Substitutions in a minibinder against a Clostridium GAF domain-containing protein

The target is a GAF domain-containing protein from Clostridium.

Target sequence, possibly a single domain: MGTRELLDNLFKELKDVIYYEDVGIHKIIDDSYIKPYYKQLTDISFEKWSKYHASKMLKIVDDMYLSEMMNTKKSLFIDKLSVDKNKPSCLRDFGIVSTCLIPFFLNDEIVFFITMPIFKQEHKYSEEEKLKAIDIVKKYNNILCIEEMFKNEII

Starting binder sequence: SEEESEEERRRRMREAIKNALMALMESYQERKERIEANGGDEEALEALRQDFKRKLRELKRQVKELN

Co-folded model of the target and the binder:
Amino acid sequence: MGTRELLDNLFKELKDVIYYEDVGIHKIIDDSYIKPYYKQLTDISFEKWSKYHASKMLKIVDDMYLSEMMNTKKSLFIDKLSVDKNKPSCLRDFGIVSTCLIPFFLNDEIVFFITMPIFKQEHKYSEEEKLKAIDIVKKYNNILCIEEMFKNEII
Amino acid sequence: SEEESEEERRRRMREAIKNALMALMESYQERKERIEANGGDEEALEALRQDFKRKLRELKRQVKELN
Repeated sequence: MGTRELLDNLFKELKDVIYYEDVGIHKIIDDSYIKPYYKQLTDISFEKWSKYHASKMLKIVDDMYLSEMMNTKKSLFIDKLSVDKNKPSCLRDFGIVSTCLIPFFLNDEIVFFITMPIFKQEHKYSEEEKLKAIDIVKKYNNILCIEEMFKNEII
Repeated sequence: SEEESEEERRRRMREAIKNALMALMESYQERKERIEANGGDEEALEALRQDFKRKLRELKRQVKELN
């Protein structure tokens, strides 16, 4: 089973339990930066998404939500993104109004995270949505980490 | 042919290493949970982390040898 098929299955399972309008996975680089890793094919092309990330050099410390996820090692469910200019977040640059951040772990370190943005209107996440989404990501955690090791080491 | 047999051998070796990595990650989580349930001894947790890192490095080395 290829990595693309694995991630498409993950996104399909998530669609059944939590509302989102788009979905993507980012990789953590040097504990400091994020880099796009995989995105579902939607109206926003992977190419546009990747170009934005490259041009901004997105640092974790410059994003209030990414910093919170990295510091707490917990998933975040953001019913309404802050519009306060003094609370910076790159998520606002994409026009996101609600989203979640769910991390993947290797040896207690966050190595990837999944985002499930909503653009049209704010969404209040239920406890059921939160728990089911976290459990699904846990099911894929180890296999994704392993597949990434083989992809990088075999090339 | 020998080429087909070598490709089959490499495929089996890749699968074996993937299974070992899965077992290592599952064992780490189980051992961590046990230590935490028994008082969360920080020295024991650190020893576990170092043991995991050592074993992970060895399995990564084996992946490189398959190239």

All structures and changes in binding described here are computed predictions, not measurements.

1. Arg31→Glu + Leu56→Lys makes a poorer predicted binder than the starting sequence, which remains the working design. On the binder's first helix, Arg31 has no lasting target contact, while Leu56 on the second rests against target Met149. The variant cannot be placed reliably on the target. Putting a charge into a nonpolar contact is a plausible cause, though the substitutions are not tested separately.

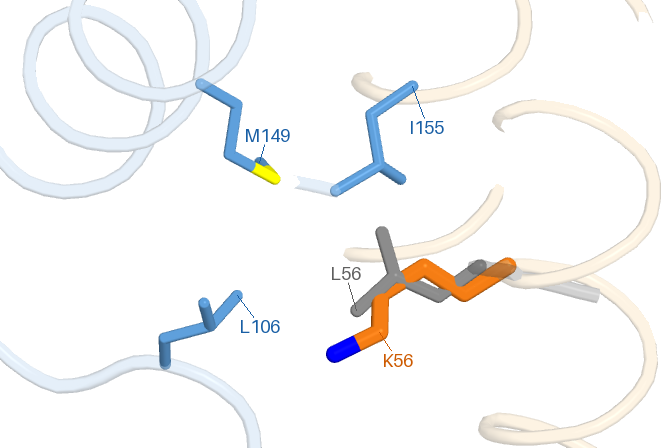
Leu56→Lys near target Leu106, Met149 and Ile155, with the old side chain in gray, the new one in orange and target residues in blue. These views use one predicted model apiece and draw its polar contacts as dashes; the discussion ignores those that don't recur across predictions.

2. For Leu21→Phe + Met25→Phe, the predicted effect is negative. In the working design, Leu21 touches target Ile146, Met149 and Phe150, and Met25 meets target Leu106, Asn142 and Ile146. No dependable complex emerges for the variant. Both positions stay hydrophobic, so perhaps two rigid rings one helical turn apart crowd each other.

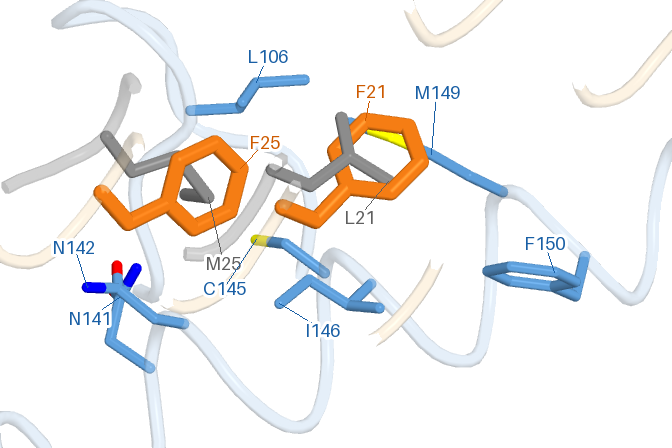
Leu21→Phe + Met25→Phe with target Leu106, Asn142, Ile146, Met149 and Phe150.

3. Met25→Glu + Lys64→Arg gives a far poorer predicted binder, with no clear binding position. Binder Lys64 lies against target Glu153, and arginine keeps its charge. The likelier culprit is Glu25, whose carboxylate would have to shed water to sit beside target Leu106 and Ile146.

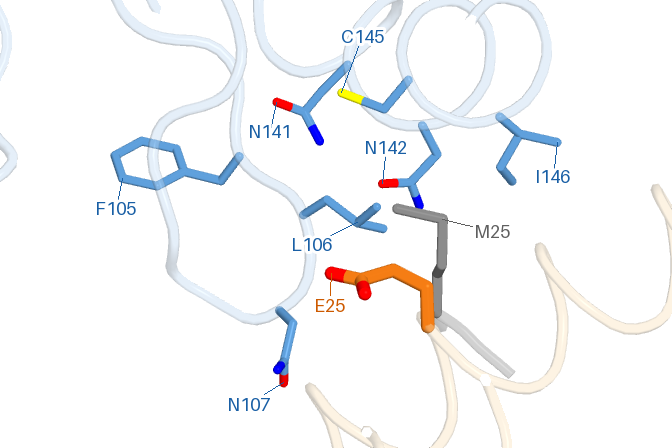
Met25→Glu with target Leu106, Asn142, Cys145 and Ile146.

4. With Leu21→Phe + Tyr28→Phe, the predicted effect is about neutral, and neither substitution is kept. Binder Phe21 still meets target Ile146 and Met149, but trades Phe150 for Leu106 and Cys145. Binder Phe28 stays against target Asn107 and Asp108, losing the hydrogen bonds that tyrosine makes to both. Each change may be harmless, or a gain may offset a loss.

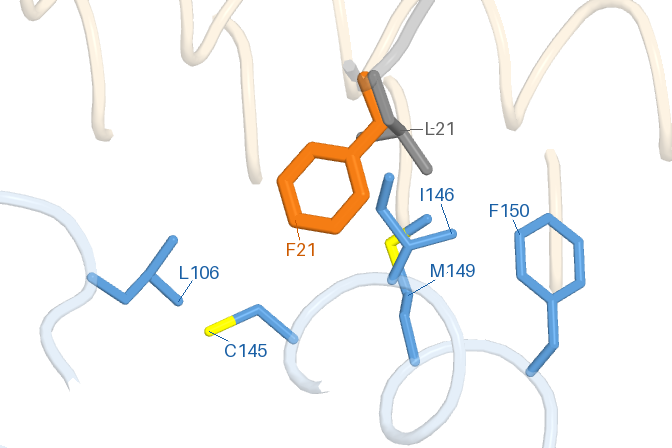
Leu21→Phe with target Leu106, Cys145, Ile146, Met149 and Phe150.

5. Met22→Ile alone has a negative predicted effect. Binder Met22 lies across Asn142, Ile143 and Ile146 on a helical stretch of the target, and the variant's placement is uncertain. Hydrophobicity seems insufficient here: isoleucine is shorter and branches near the backbone, so it may not reach across the same patch.

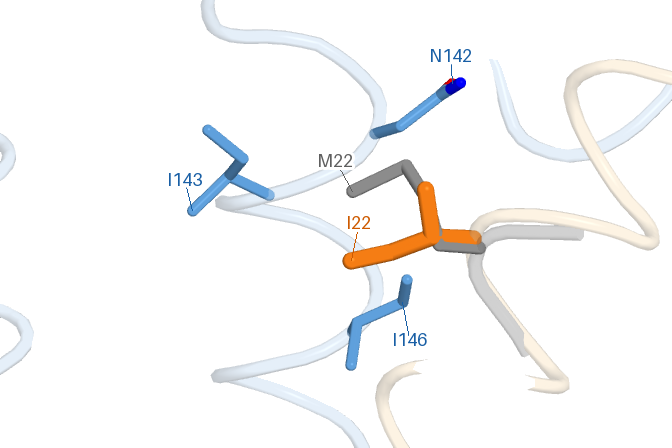
Met22→Ile with target Asn142, Ile143 and Ile146.

6. Gln29→Asp yields a better predicted binder and becomes the working design. Binder Gln29 has no consistent partner, whereas Asp29 forms a hydrogen bond with target Asn142. Binder Arg49 also settles against target Asp108, its salt-bridge partner. The gain belongs to this one substitution, probably because the short carboxylate is well placed to accept a hydrogen bond beside the hydrophobic patch.

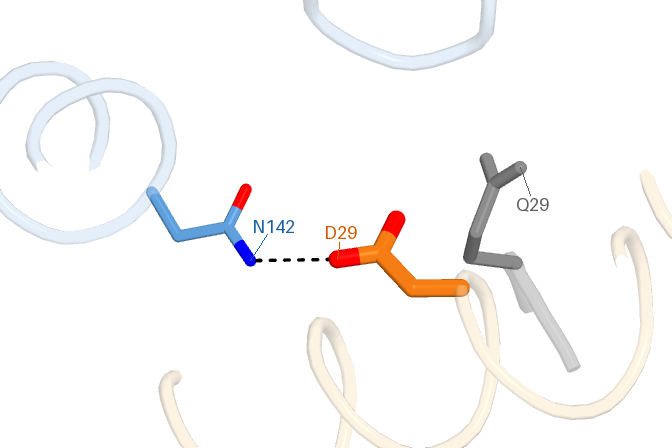
Gln29→Asp with target Asn142.

7. The predicted effect of Ile17→Arg + Val63→Phe is strongly negative. Binder Ile17 and Val63 meet target Phe150 from different helices, and Val63 also touches target Glu153. The variant has no trustworthy bound arrangement. A charge near the target's ring, extra bulk at position 63, or both could disrupt this end of the interface.

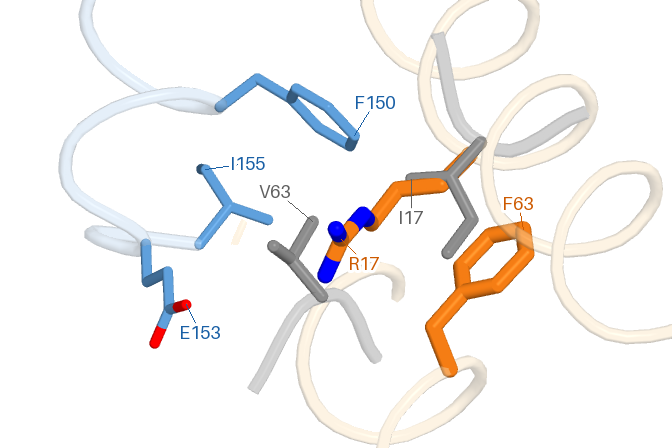
Ile17→Arg + Val63→Phe with target Phe150, Glu153 and Ile155.

8. Leu21→Lys + Lys60→Gly produces a much poorer predicted binder that cannot be positioned with confidence. Binder Lys21 would bring a charge among target Ile146, Met149 and Phe150, where leucine is a natural chemical match. Glycine at binder position 60 removes a side chain that leans on target Met149 and may also loosen the second helix.

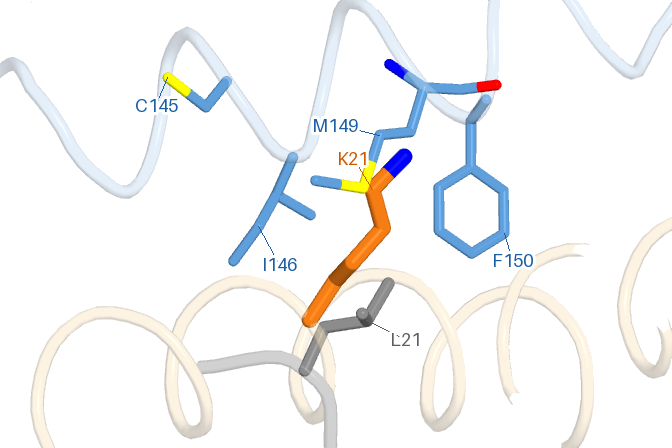
Leu21→Lys, overlaid on the earlier design's pose, with target Cys145, Ile146, Met149 and Phe150.

9. Lys18→Gln + Lys60→Ile has a negative predicted effect. Binder Lys18 does two jobs, lying along target Ile146 and Phe150 while forming a salt bridge with Glu147. Glutamine keeps only the Phe150 contact. Binder Ile60 leaves target Met149 and merely grazes Glu153 and Ile155, and binder Met22 loses target Asn142. The missing charge pair may matter, but so may the thinner packing.

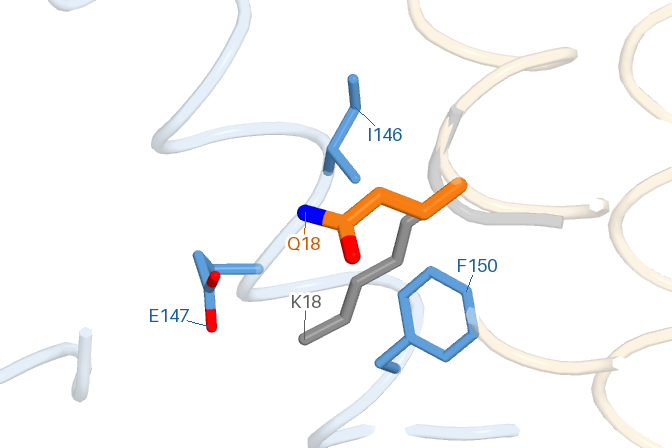
Lys18→Gln with target Ile146, Glu147 and Phe150.

10. For Met22→Trp + Met25→Phe, the predicted effect is positive, and both join the working design. Binder Trp22 keeps methionine's contacts with target Asn142, Ile143 and Ile146. Binder Phe25 retains target Asn142, Cys145 and Ile146 and adds Leu106. Binder Tyr28 and Arg49 gain contact with target Asn107, including a backbone hydrogen bond for Arg49, although binder Lys18 loses target Ile146. The broad rings probably cover this surface more fully, but neither can be credited alone.

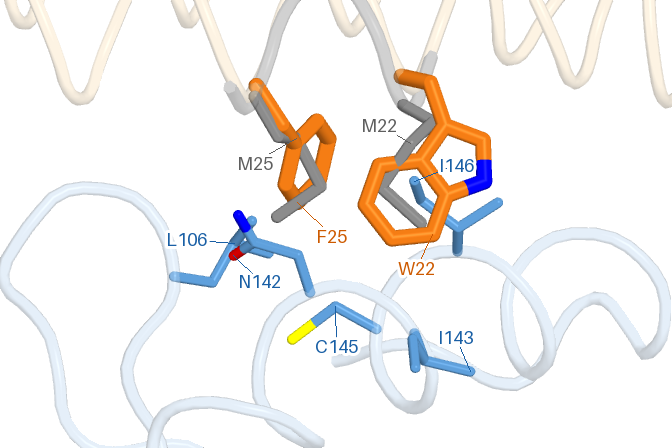
Met22→Trp + Met25→Phe with target Leu106, Asn142, Ile143, Cys145 and Ile146.

11. The Phe25→Met + Asp29→Leu variant is a far poorer predicted binder, and its complex is too uncertain to read. It gives up the ring that spans target Leu106, Asn142, Cys145 and Ile146, and leucine's side chain cannot replace the hydrogen bond to Asn142. Since earlier working designs accommodate Met25, the change at binder position 29 is the stronger suspect.

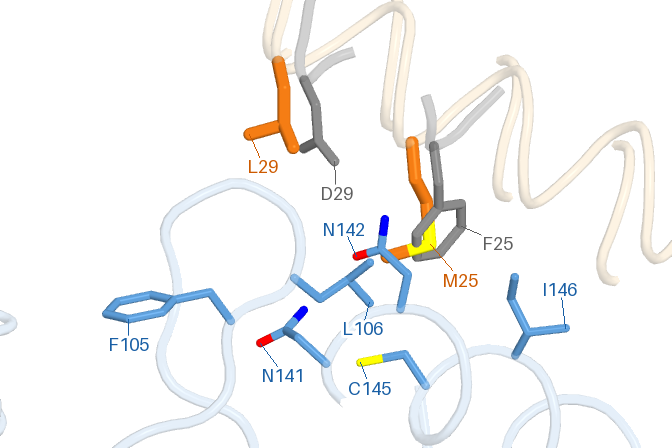
Phe25→Met + Asp29→Leu with target Leu106, Asn142, Cys145 and Ile146.

12. Arg49→Lys + Leu56→Ala has a large negative predicted effect. Binder Lys49 still touches target Asn107 but loses the backbone hydrogen bond there and the salt bridge to Asp108, despite keeping the charge. Binder Ala56 only brushes target Met149 and Ile155, where leucine sits against Leu106 and Met149. Binder Leu21 and Lys60 lose target Phe150 and Met149 respectively. Together these losses appear to outweigh a new hydrogen bond from binder Tyr28 to target Asn107.

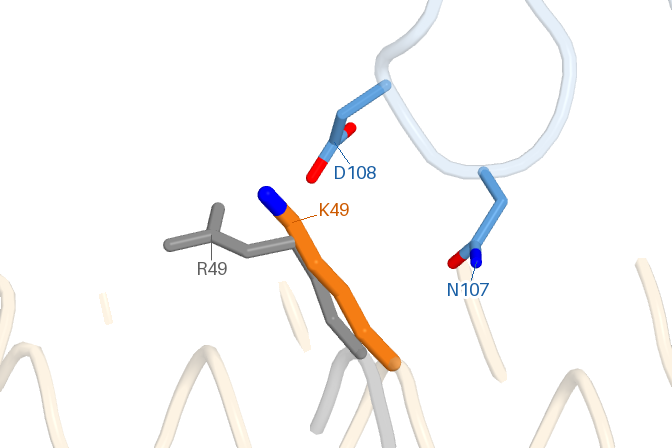
Arg49→Lys with target Asn107 and Asp108.

13. Combining Lys18→Val + Phe52→Ile makes a much poorer predicted binder. Binder Val18 touches target Ile146 and Phe150 but cannot pair with Glu147. Binder Ile52 keeps target Asn107 but no longer reaches Leu106. Other contacts also disappear, including the hydrogen bond from binder Asp29 to target Asn142, which suggests that the shorter side chains alter how the whole binder sits.

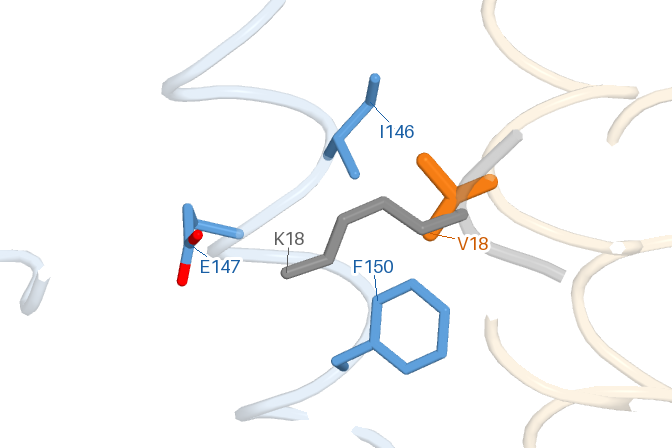
Lys18→Val with target Ile146, Glu147 and Phe150.

14. With Trp22→Met + Lys32→Glu, the predicted effect is strongly negative. Binder Met22 holds only target Ile146, giving up Asn142 and Ile143. Binder Glu32 replaces a salt bridge to target Asp108 with a nearby like charge. Target Asn107 gains a contact from binder Lys53 but loses its packing with Tyr28 and its backbone hydrogen bond with Arg49. Repulsion and reduced coverage could both contribute.

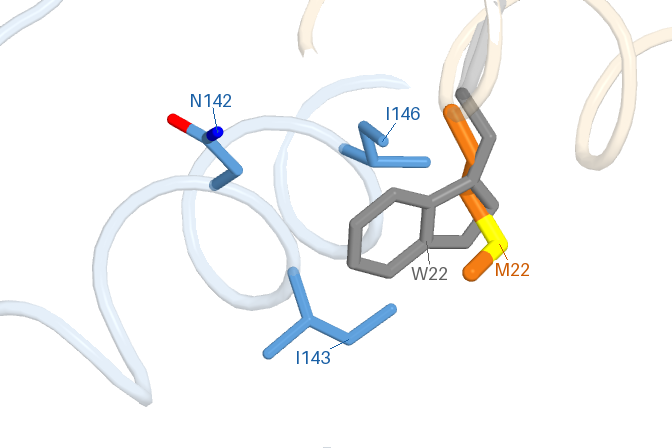
Trp22→Met with target Asn142, Ile143 and Ile146.

15. Ile17→Leu + Phe25→Met leaves predicted binding essentially unchanged, so the working design stays. Binder Leu17 rests on target Phe150, which isoleucine only skims, and binder Lys18 regains target Ile146. Meanwhile, binder Met25 loses target Leu106, and binder Tyr28 and Arg49 lose contacts with target Asn107. These shifts may cancel. The tolerance of Met25 here also points toward Asp29→Leu as the main problem in trial 11.

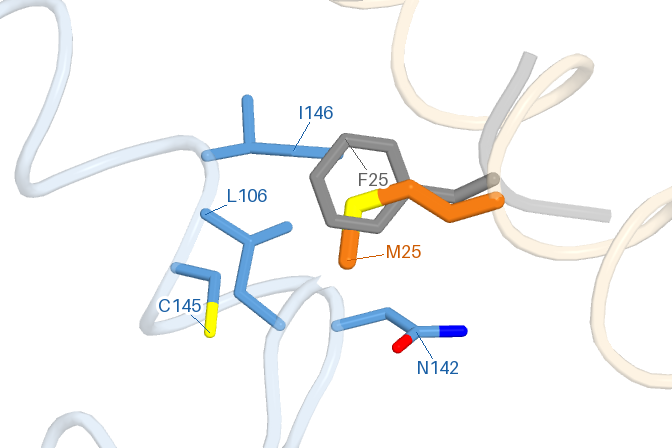
Phe25→Met with target Leu106, Asn142, Cys145 and Ile146.

16. Lys18→Glu + Leu56→His results in a far poorer predicted binder with no reliable placement. Binder Glu18 would face target Glu147 with a like charge in place of a salt bridge. Binder His56 would put a polar ring where leucine meets target Leu106 and Met149. Either could be damaging, in line with earlier trials involving these positions.

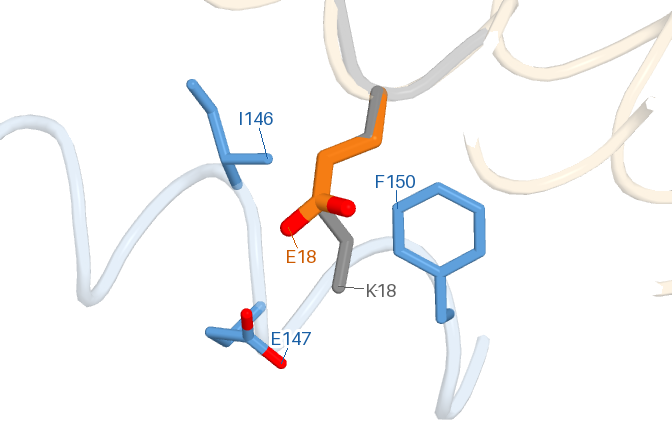
Lys18→Glu, overlaid on the earlier design's pose, with target Ile146, Glu147 and Phe150.

17. The predicted effect of Leu21→Val + Arg57→Ala is positive, and both are kept. Binder Val21 retains target Ile146, Met149 and Phe150, while position 57 has no lasting target contact before or after. Binder Lys18 regains target Ile146 and binder Tyr28 gains a hydrogen bond to target Asn107, though binder Leu56 loses target Leu106. The smaller valine may ease the fit, and alanine may suit the helix, but the contacts do not settle the cause.

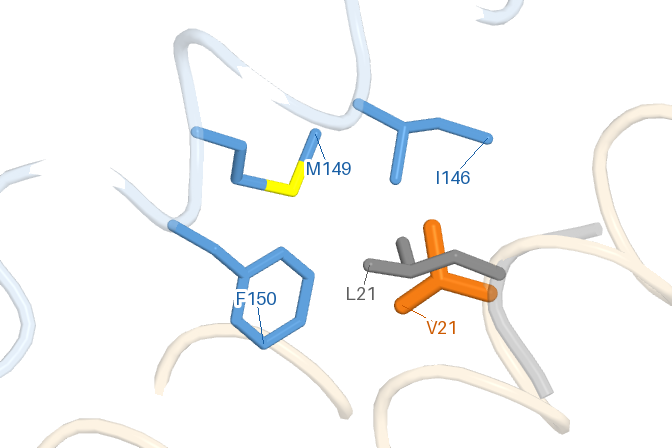
Leu21→Val with target Ile146, Met149 and Phe150.

The best design overall carries Leu21→Val + Met22→Trp + Met25→Phe + Gln29→Asp + Arg57→Ala and is a far better predicted binder than the start.

Final sequence: SEEESEEERRRRMREAIKNAVWALFESYDERKERIEANGGDEEALEALRQDFKRKLAELKRQVKELN

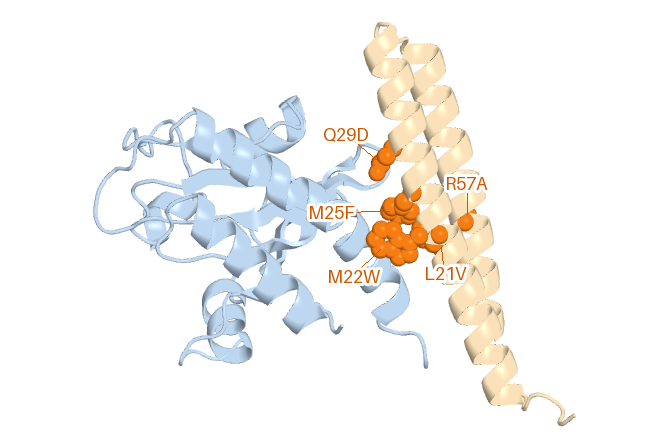
The whole final complex, with the target in pale blue, the binder in pale orange and side chains that differ from the start as orange spheres.

For this target, the predictions favor nonpolar cover over its Leu106, Ile146, Met149 and Phe150. The binder's first helix supplies this through a compact hydrophobic residue at 21 and broad aromatics at 22 and 25, supported by Phe52, Leu56 and Val63 on the second helix.

Around that patch, the predictions favor matched polar partners: binder Asp29 for target Asn142, binder Lys18 for target Glu147, and binder Tyr28, Lys32 and Arg49 for the target's Asn107–Asp108 loop. Only Asp29 is shown to help on its own, so most of these preferences are inferred from paired substitutions.

The changes to avoid, on the same predicted evidence, are charges at binder positions 17, 21, 25 and 56, acids at 18 or 32, isoleucine at 22 and leucine at 29. Designs also fare worse when they replace Lys18 or Arg49, shrink 52 or 56, enlarge 63, or put phenylalanine at both 21 and 25.